The target is the CAT RNA binding domain-containing protein from Corynebacterium.

Target sequence: MKIVRVLNNNVVLATRDDGGEVVLTGWGLGFGKKAGQPVDKSKVKQVFVPEHGRNVDNMGSLLASLDLDYVDLATNLVDGVAGALIPHPESATVIALADHIQMSIKGRA

Starting nanobody sequence: QVQLVESGGGLVQPGRSLRLSCAASGYSIRGYTIAWYRQAPGKQRELVASIIEFFDDDYADSVKGRFTISRDNGKNTVYLQMNSLKPEDTAVYYCNVFGTNYWGQGTQVTVSS

Folding the sequences together gives this model.
């Protein structure tokens, strides 16, 4: 799997060997990396697969604006509430909730 | 309340098999890197195997060809199939969601004649 673009130190856009695109997150995953380099698998925390027809660059940009702790919190909240009702929530739902939580907590200083 | 519960450990003879399960609740493991670790008495905890979607599974050299990691996202569970067990595999086995402090209590595996 190779890096297409480094979005920040913790978020990269990558291409799988079969040509599919994903967003990868992990502490330090993008640090010191450049496009075309292999992904450091040992730093990958989570793989986000874009929904069919969705723009992976938009997903990546949204994730790059988020603290990964809020993504973990949103994942927990979606699974806790949605459980048996929504067994496979979309990545877009998790990301949107994480963004809302982050904006609500961090506020405007 | 995030919980990881390991199960499937036990006392077995060398050459036998065990299948460990790591069931997660209150936290979806889909898309996350999940790892099995083990710790024998008086030793440092060591990585045994890890699984992440779209990457090859990783294994410690000491278990390659004998252990297989797998996942069932529908059951929110990760498995470790341990074949051809040896006395040196004796340890408490833990699962962990990489990049988090989420650990289980562990399951004891003892391989002895």
């Amino acid at each position: 799997m190779k890096i297409v673009r480094v979005l920040n130190n913790n978020v990269v856009l990558a291409t799988r060997d079969d040509g599919g695109e994903v967003v990868l997150t992990g502490w330090g995953l993008g640090f010191g990396k450049k496009a075309g380099q292999p992904v450091d698998k040992s730093k990958v925390k989570q793989v986000f697969v874009p929904e069919h027809g969705r723009n992976v660059d938009n997903m990546g940009s949204l994730l790059a604006s988020l603290d990964l702790d809020y993504v973990d919190l949103a994942t927990n909240l979606v699974d806790g509430v949605a459980g048996a009702l929504i067994p496979h929530p979309e990545s877009a739902t998790v990301i949107a909730l994480a963004d809302h939580i982050q904006m609500s907590i961090k506020g405007r200083a | 309340q995030v919980q990881l519960v390991e199960s499937g450990g036990g006392l077995v003879q060398p050459g036998r098999s065990l299948r460990l399960s790591c069931a997660a609740s209150g936290y979806s493991i889909r898309g996350y890197t999940i790892a099995w670790y083990r710790q024998a008495p008086g030793k440092q905890r060591e990585l045994v195997a890890s699984i992440i979607e779209f990457f090859d599974d990783d294994y410690a050299d000491s278990v390659k060809g004998r252990f297989t990691i797998s996942r069932d996202n529908g059951k929110n569970t990760v498995y470790l199939q341990m074949n051809s067990l040896k006395p040196e595999d004796t340890a408490v086995y833990y699962c962990n969601v990489f990049g988090t402090n989420y650990w289980g209590q562990g399951t004891q595996v003892t391989v002895s004649s």

All structures and binding outcomes here are computed predictions, not measurements.

## Variant 1

When the nanobody swaps G31->I, Y32->L and F98->Y are modeled, the complex is greatly destabilized relative to the starting design, which remains the incumbent, or best so far. Originally, G31 pairs backbones with target V47, Y32 hydrogen-bonds to target Q46 and D72, and F98 rests against target K43, V44 and K45. Leucine cannot make Y32's side-chain bonds, and isoleucine may crowd the backbone pairing, but the variant has no reliable placement to confirm either idea.

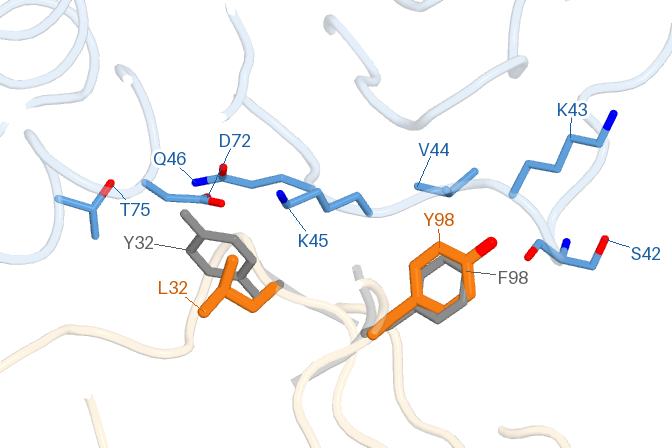
F98->Y and Y32->L are overlaid on the incumbent's pose, with old side chains gray, new ones orange and target residues, including K45, Q46 and D72, blue. Throughout, dashed lines are the polar contacts of just the one model drawn; a bond that most other predictions lack is treated as absent in the text.

## Variant 2

With F55->R, D56->E and F98->N in place, predicted engagement is far worse than the incumbent's. No dependable pose emerges. F55 normally covers target M1, L24, V39 and K41, so making both it and F98 polar plausibly sacrifices hydrophobic packing in two loops at once.

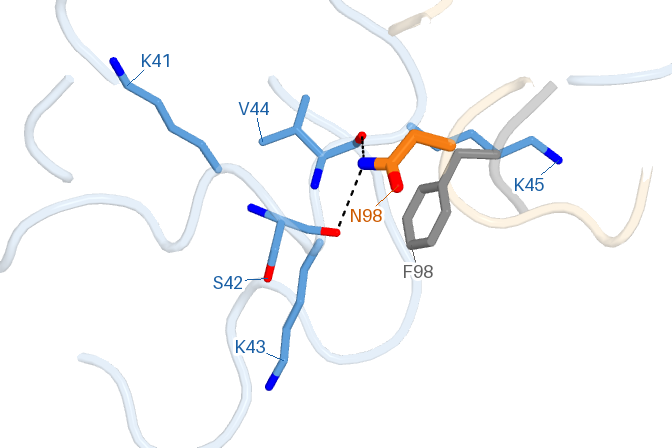
F98->N is shown beside target residues K41 through K45.

## Variant 3

Here G26->S, Y32->R and I52->Q lower predicted binding. The model cannot place this variant with confidence. Arginine may be unwelcome beside the target's positive K45, and glutamine may suit target V44 and V47 less well than the greasy I52 does.

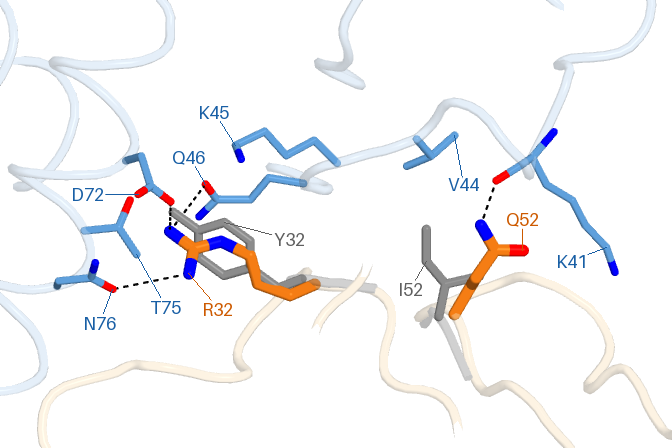
Y32->R and I52->Q appear with target K41, V44, K45, Q46 and D72.

## Variant 4

After G26->A, the predicted affinity is much higher, and this variant becomes the incumbent. Glycine only grazes target N76, whereas alanine's backbone hydrogen-bonds to target N76 and D79. Binder V2 also settles against target N76. Since the new bonds use the backbone, the methyl group probably helps by restricting a flexible loop to a useful shape.

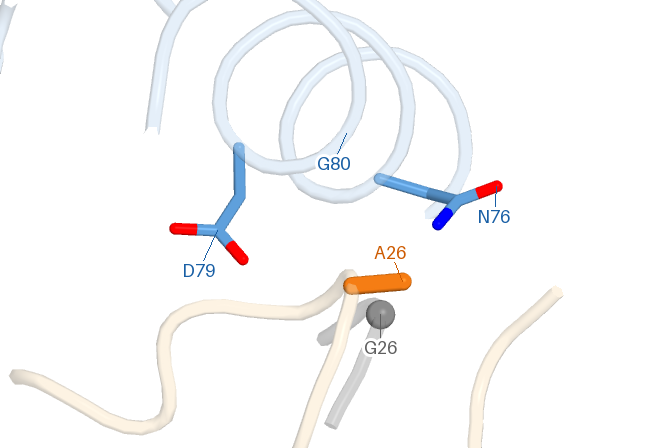
G26->A is shown near target N76, D79 and G80.

## Variant 5

The expectation is that D56->S weakens binding, so the swap is dropped. Serine keeps the backbone hydrogen bond to target K41 and adds one from its side chain. Elsewhere, however, binder V2 and A26 lose their contacts with target N76, and binder Y27 stops packing against target D72. Those losses, or the missing negative charge near a lysine, may outweigh the new bond.

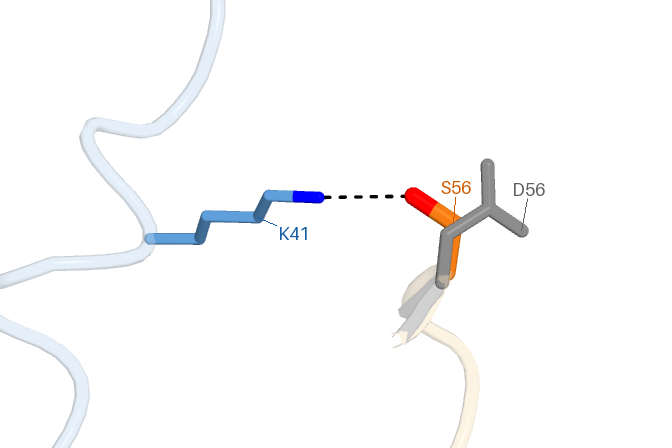
D56->S is shown beside target K41.

## Variant 6

When A26->R, G31->N and E53->L are modeled, the complex is stabilized, and all three enter the incumbent. N31 preserves the backbone pairing with target V47, adds a side-chain bond to that backbone, and both bonds and packs with target Q46. L53 lies against target V47, a hydrophobic partner that glutamate hardly reaches. These gains apparently outweigh losing A26's backbone bonds and the bonds from binder Y27 and Y32 to target D72 and T75, respectively. No single swap can claim the credit.

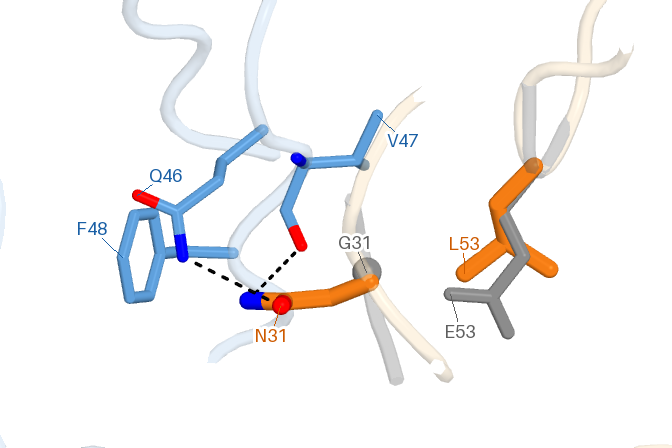
G31->N and E53->L appear with target Q46, V47 and F48.

## Variant 7

With S28->N, I34->M and I52->T in place, the target is predicted to be engaged far worse, and the pose is unresolved. In the incumbent, S28 bonds to target D79 through its backbone, I34 has no steady contact, and I52 presses against target K41 and V44. Shrinking that last side chain and making it polar is the likeliest cost.

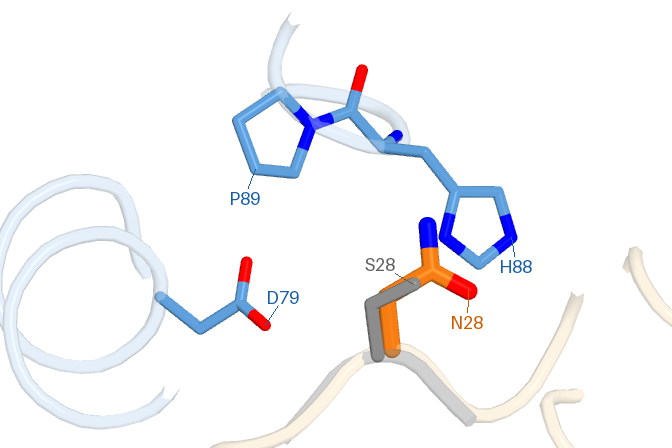
S28->N is overlaid on the incumbent's pose near target D79, H88 and P89.

## Variant 8

Here D56->S, F98->R and T100->S lower computed binding. R98 hydrogen-bonds to the backbone of target K41, S42 and V44, and S56 again adds a bond to target K41. Yet F98's ring packing disappears, S100 has no steady contact, and binder N31 releases target Q46. Extra hydrogen bonds need not help, because polar groups must give up water to form them.

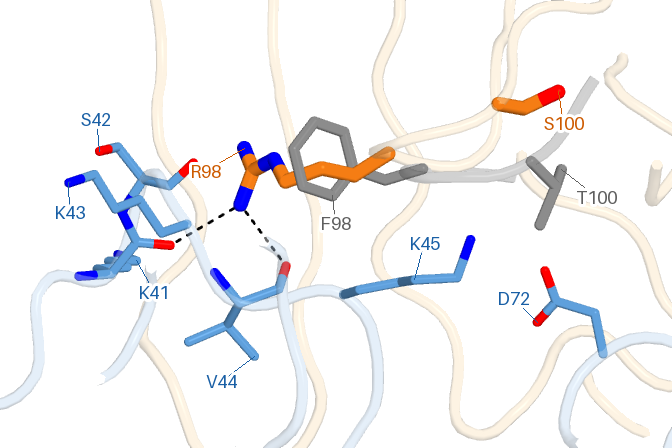
F98->R and T100->S appear with target K41 through K45 and D72.

## Variant 9

After I52->F, D58->E and F98->E, the modeled affinity is much lower. All three original residues touch the target's K41 to K45 stretch. Its lysines might seem to invite glutamate, but their long carbon chains also favor hydrophobic neighbors, and F52 may be too bulky. Without a trustworthy pose, these remain guesses.

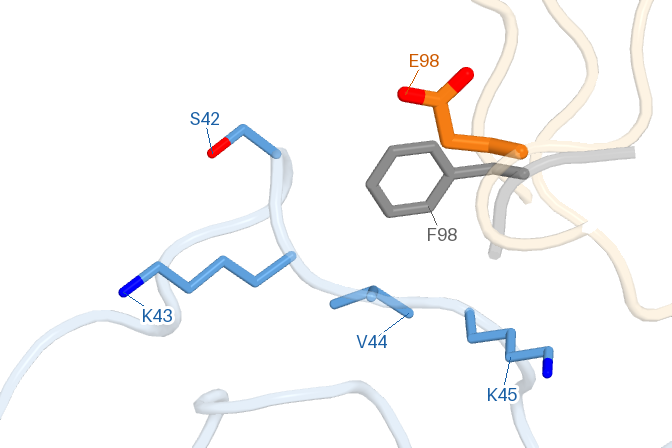
F98->E is shown beside target S42, K43, V44 and K45.

## Variant 10

R26->G, R30->G and N31->G are expected to weaken binding greatly. Binder position 30 loses target H88, while position 31 loses target Q46 and keeps only its backbone pairing with target V47. Position 26 stays marginal. Three glycines probably also make CDR1 floppier and costlier to order on binding.

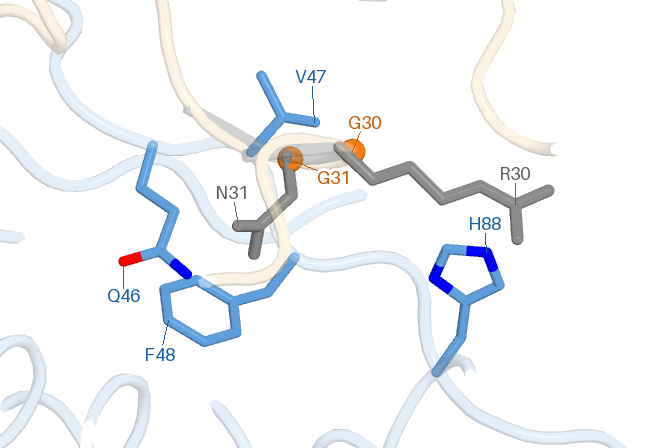
N31->G and R30->G appear with target Q46, V47, F48 and H88.

## Variant 11

When Y27->F, F98->I and T100->L are modeled, the complex is destabilized. F27 retains the packing against target T75 and N76, and L100 gains packing against target D72. But I98 merely brushes target V44 and K45, binder G99 loses its backbone bond to target K45, and binder N31 no longer packs with target Q46. The loosened CDR3 contacts are a plausible cause.

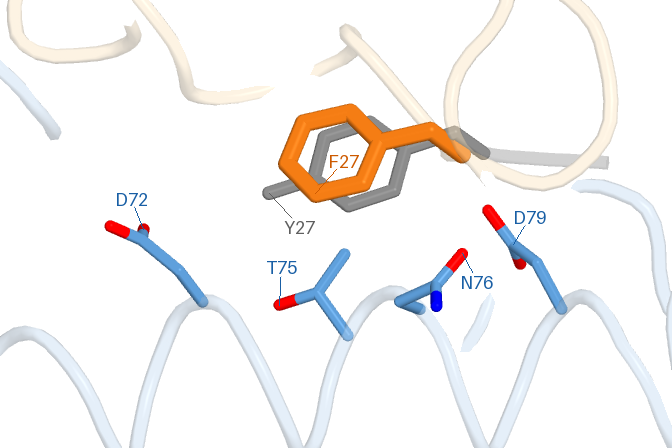
Y27->F is shown with target D72, T75, N76 and D79.

## Variant 12

With R26->S, Y32->F and Y102->T in place, modeled engagement is far worse than the incumbent's. F32 still lies against target K45 and Q46 but, lacking a hydroxyl, forfeits the bonds to target Q46 and D72. Binder N31 also loses target Q46, and T102 gives up tyrosine's faint contacts. A new backbone bond from S26 to target G80 does not appear to compensate. The Y32 hydroxyl looks valuable, although it is not tested alone.

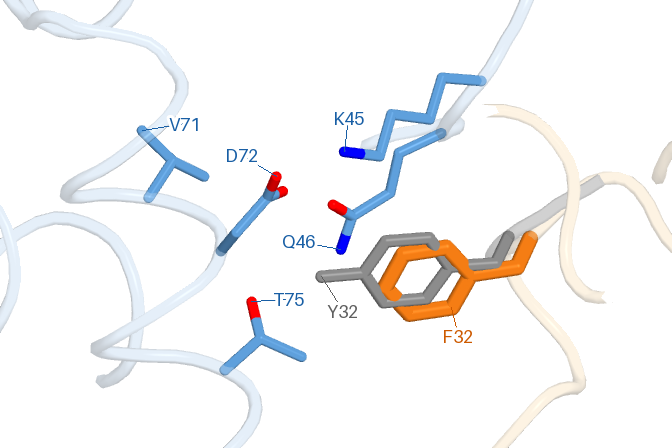
Y32->F is shown among target K45, Q46, V71, D72 and T75.

## Variant 13

Here N31->L, F55->L and G99->V sharply lower predicted binding, leaving no credible pose. Leucine cannot reproduce N31's side-chain bonds and offers less surface than F55 to the target patch around M1, L24 and V39. Valine could also disturb G99's backbone bond to target K45.

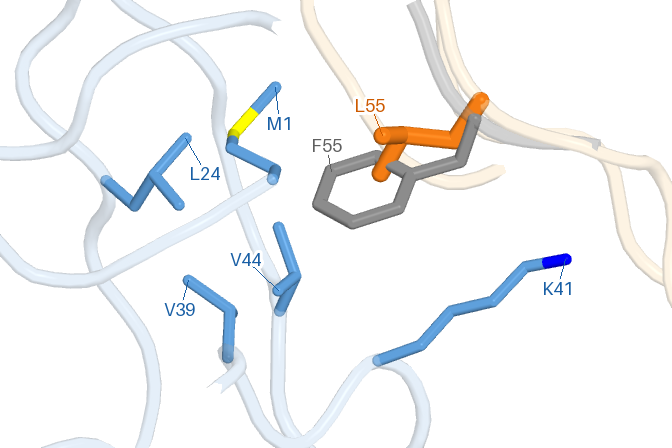
F55->L is overlaid on the incumbent's pose against target M1, L24, V39, K41 and V44.

## Variant 14

After S28->N alone, the predicted affinity is about the same, and the incumbent keeps serine. The bond to target D79 survives, as a backbone contact can, although binder R30 slips off target H88. This suggests that variant 7 suffers mainly from its other swaps.

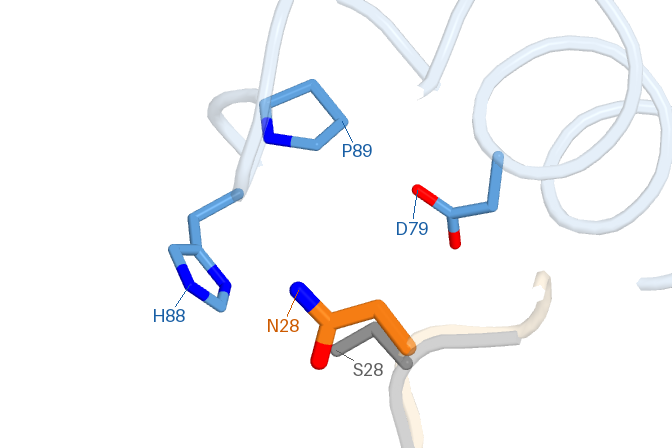
S28->N is shown near target D79, H88 and P89.

## Variant 15

The prediction is that F98->Y leaves binding essentially unchanged, so phenylalanine stays. Tyrosine keeps a ring against target V44 and K45, and trades packing with target K43 for a bond to the backbone of target S42. That tolerance points to G31->I or Y32->L as the trouble in variant 1, though the background differs.

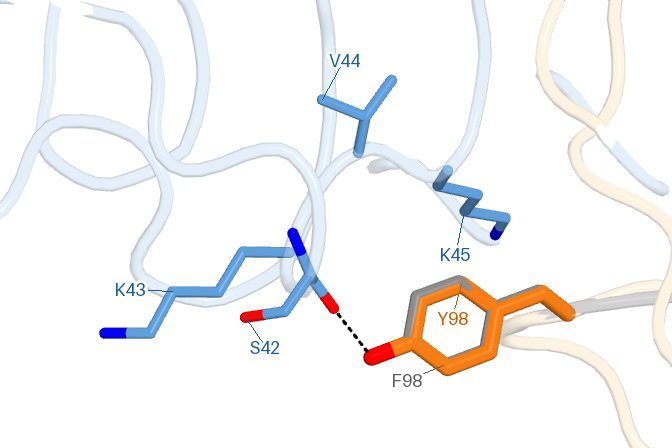
F98->Y is shown beside target S42 through K45.

## Variant 16

When R30->S, N31->R and I34->M are modeled, the complex is stabilized, and all three are kept. S30 hydrogen-bonds to target H88 and the backbone of target P87. R31 gives up target Q46 but retains the backbone pairing with target V47. Its long side chain lies along target F48, H88 and S91, forms a salt bridge with target E51 and bonds to the backbone of target P89.

Nearby, binder S28 shifts from target D79 to target P87 and P89, while the backbone of binder Y27 picks up target D79. M34 has no steady contact, so the gain plausibly comes from positions 30 and 31, though an indirect contribution is possible.

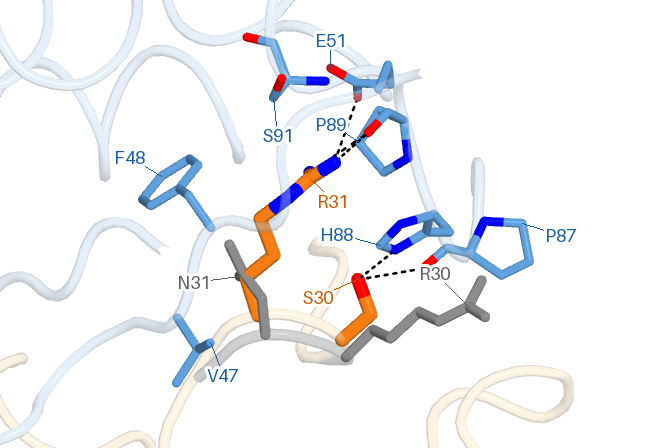
N31->R and R30->S appear with target F48, E51, P87, H88, P89 and S91.

## What the target wants

Variant 16 is the best design overall, with far better predicted binding than the start. It carries G26->R, R30->S, G31->R, I34->M and E53->L.

Final sequence: QVQLVESGGGLVQPGRSLRLSCAASRYSISRYTMAWYRQAPGKQRELVASIILFFDDDYADSVKGRFTISRDNGKNTVYLQMNSLKPEDTAVYYCNVFGTNYWGQGTQVTVSS

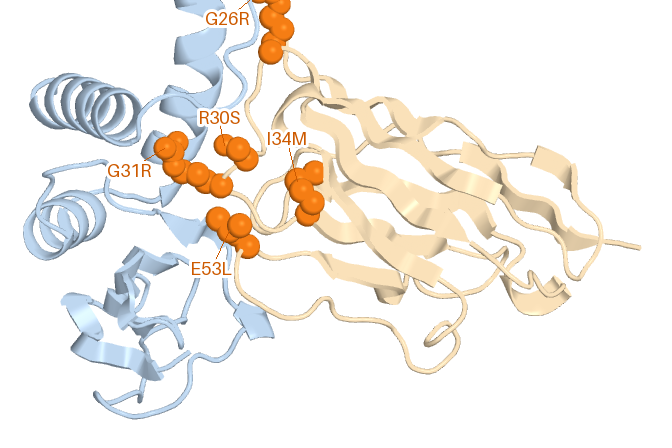
The final complex has the target in pale blue, the binder in pale orange and the side chains changed from the start as orange spheres.

The predictions favor a binder whose backbone at positions 31 and 33 pairs with the target strand at V47 and K45, with binder Y32 bonding to target Q46 and D72. Around this they favor hydrophobic cover: binder I52, L53, F54 and F55 over the target's valine-rich surface, and an aromatic ring at binder position 98 against target V44 and K45. Binder D56 and D58 suit target K41. In CDR1, a small polar residue at 30 and arginine at 31 together extend the modeled interface toward target E51 and the P87 to S91 stretch.

The predictions argue against glycine at binder position 26, a glycine-rich CDR1 and serine at 56. More tentatively, because those swaps come in groups, they disfavor replacing binder Y32, I52 or F55, or removing the ring at 98, even in exchange for extra hydrogen bonds.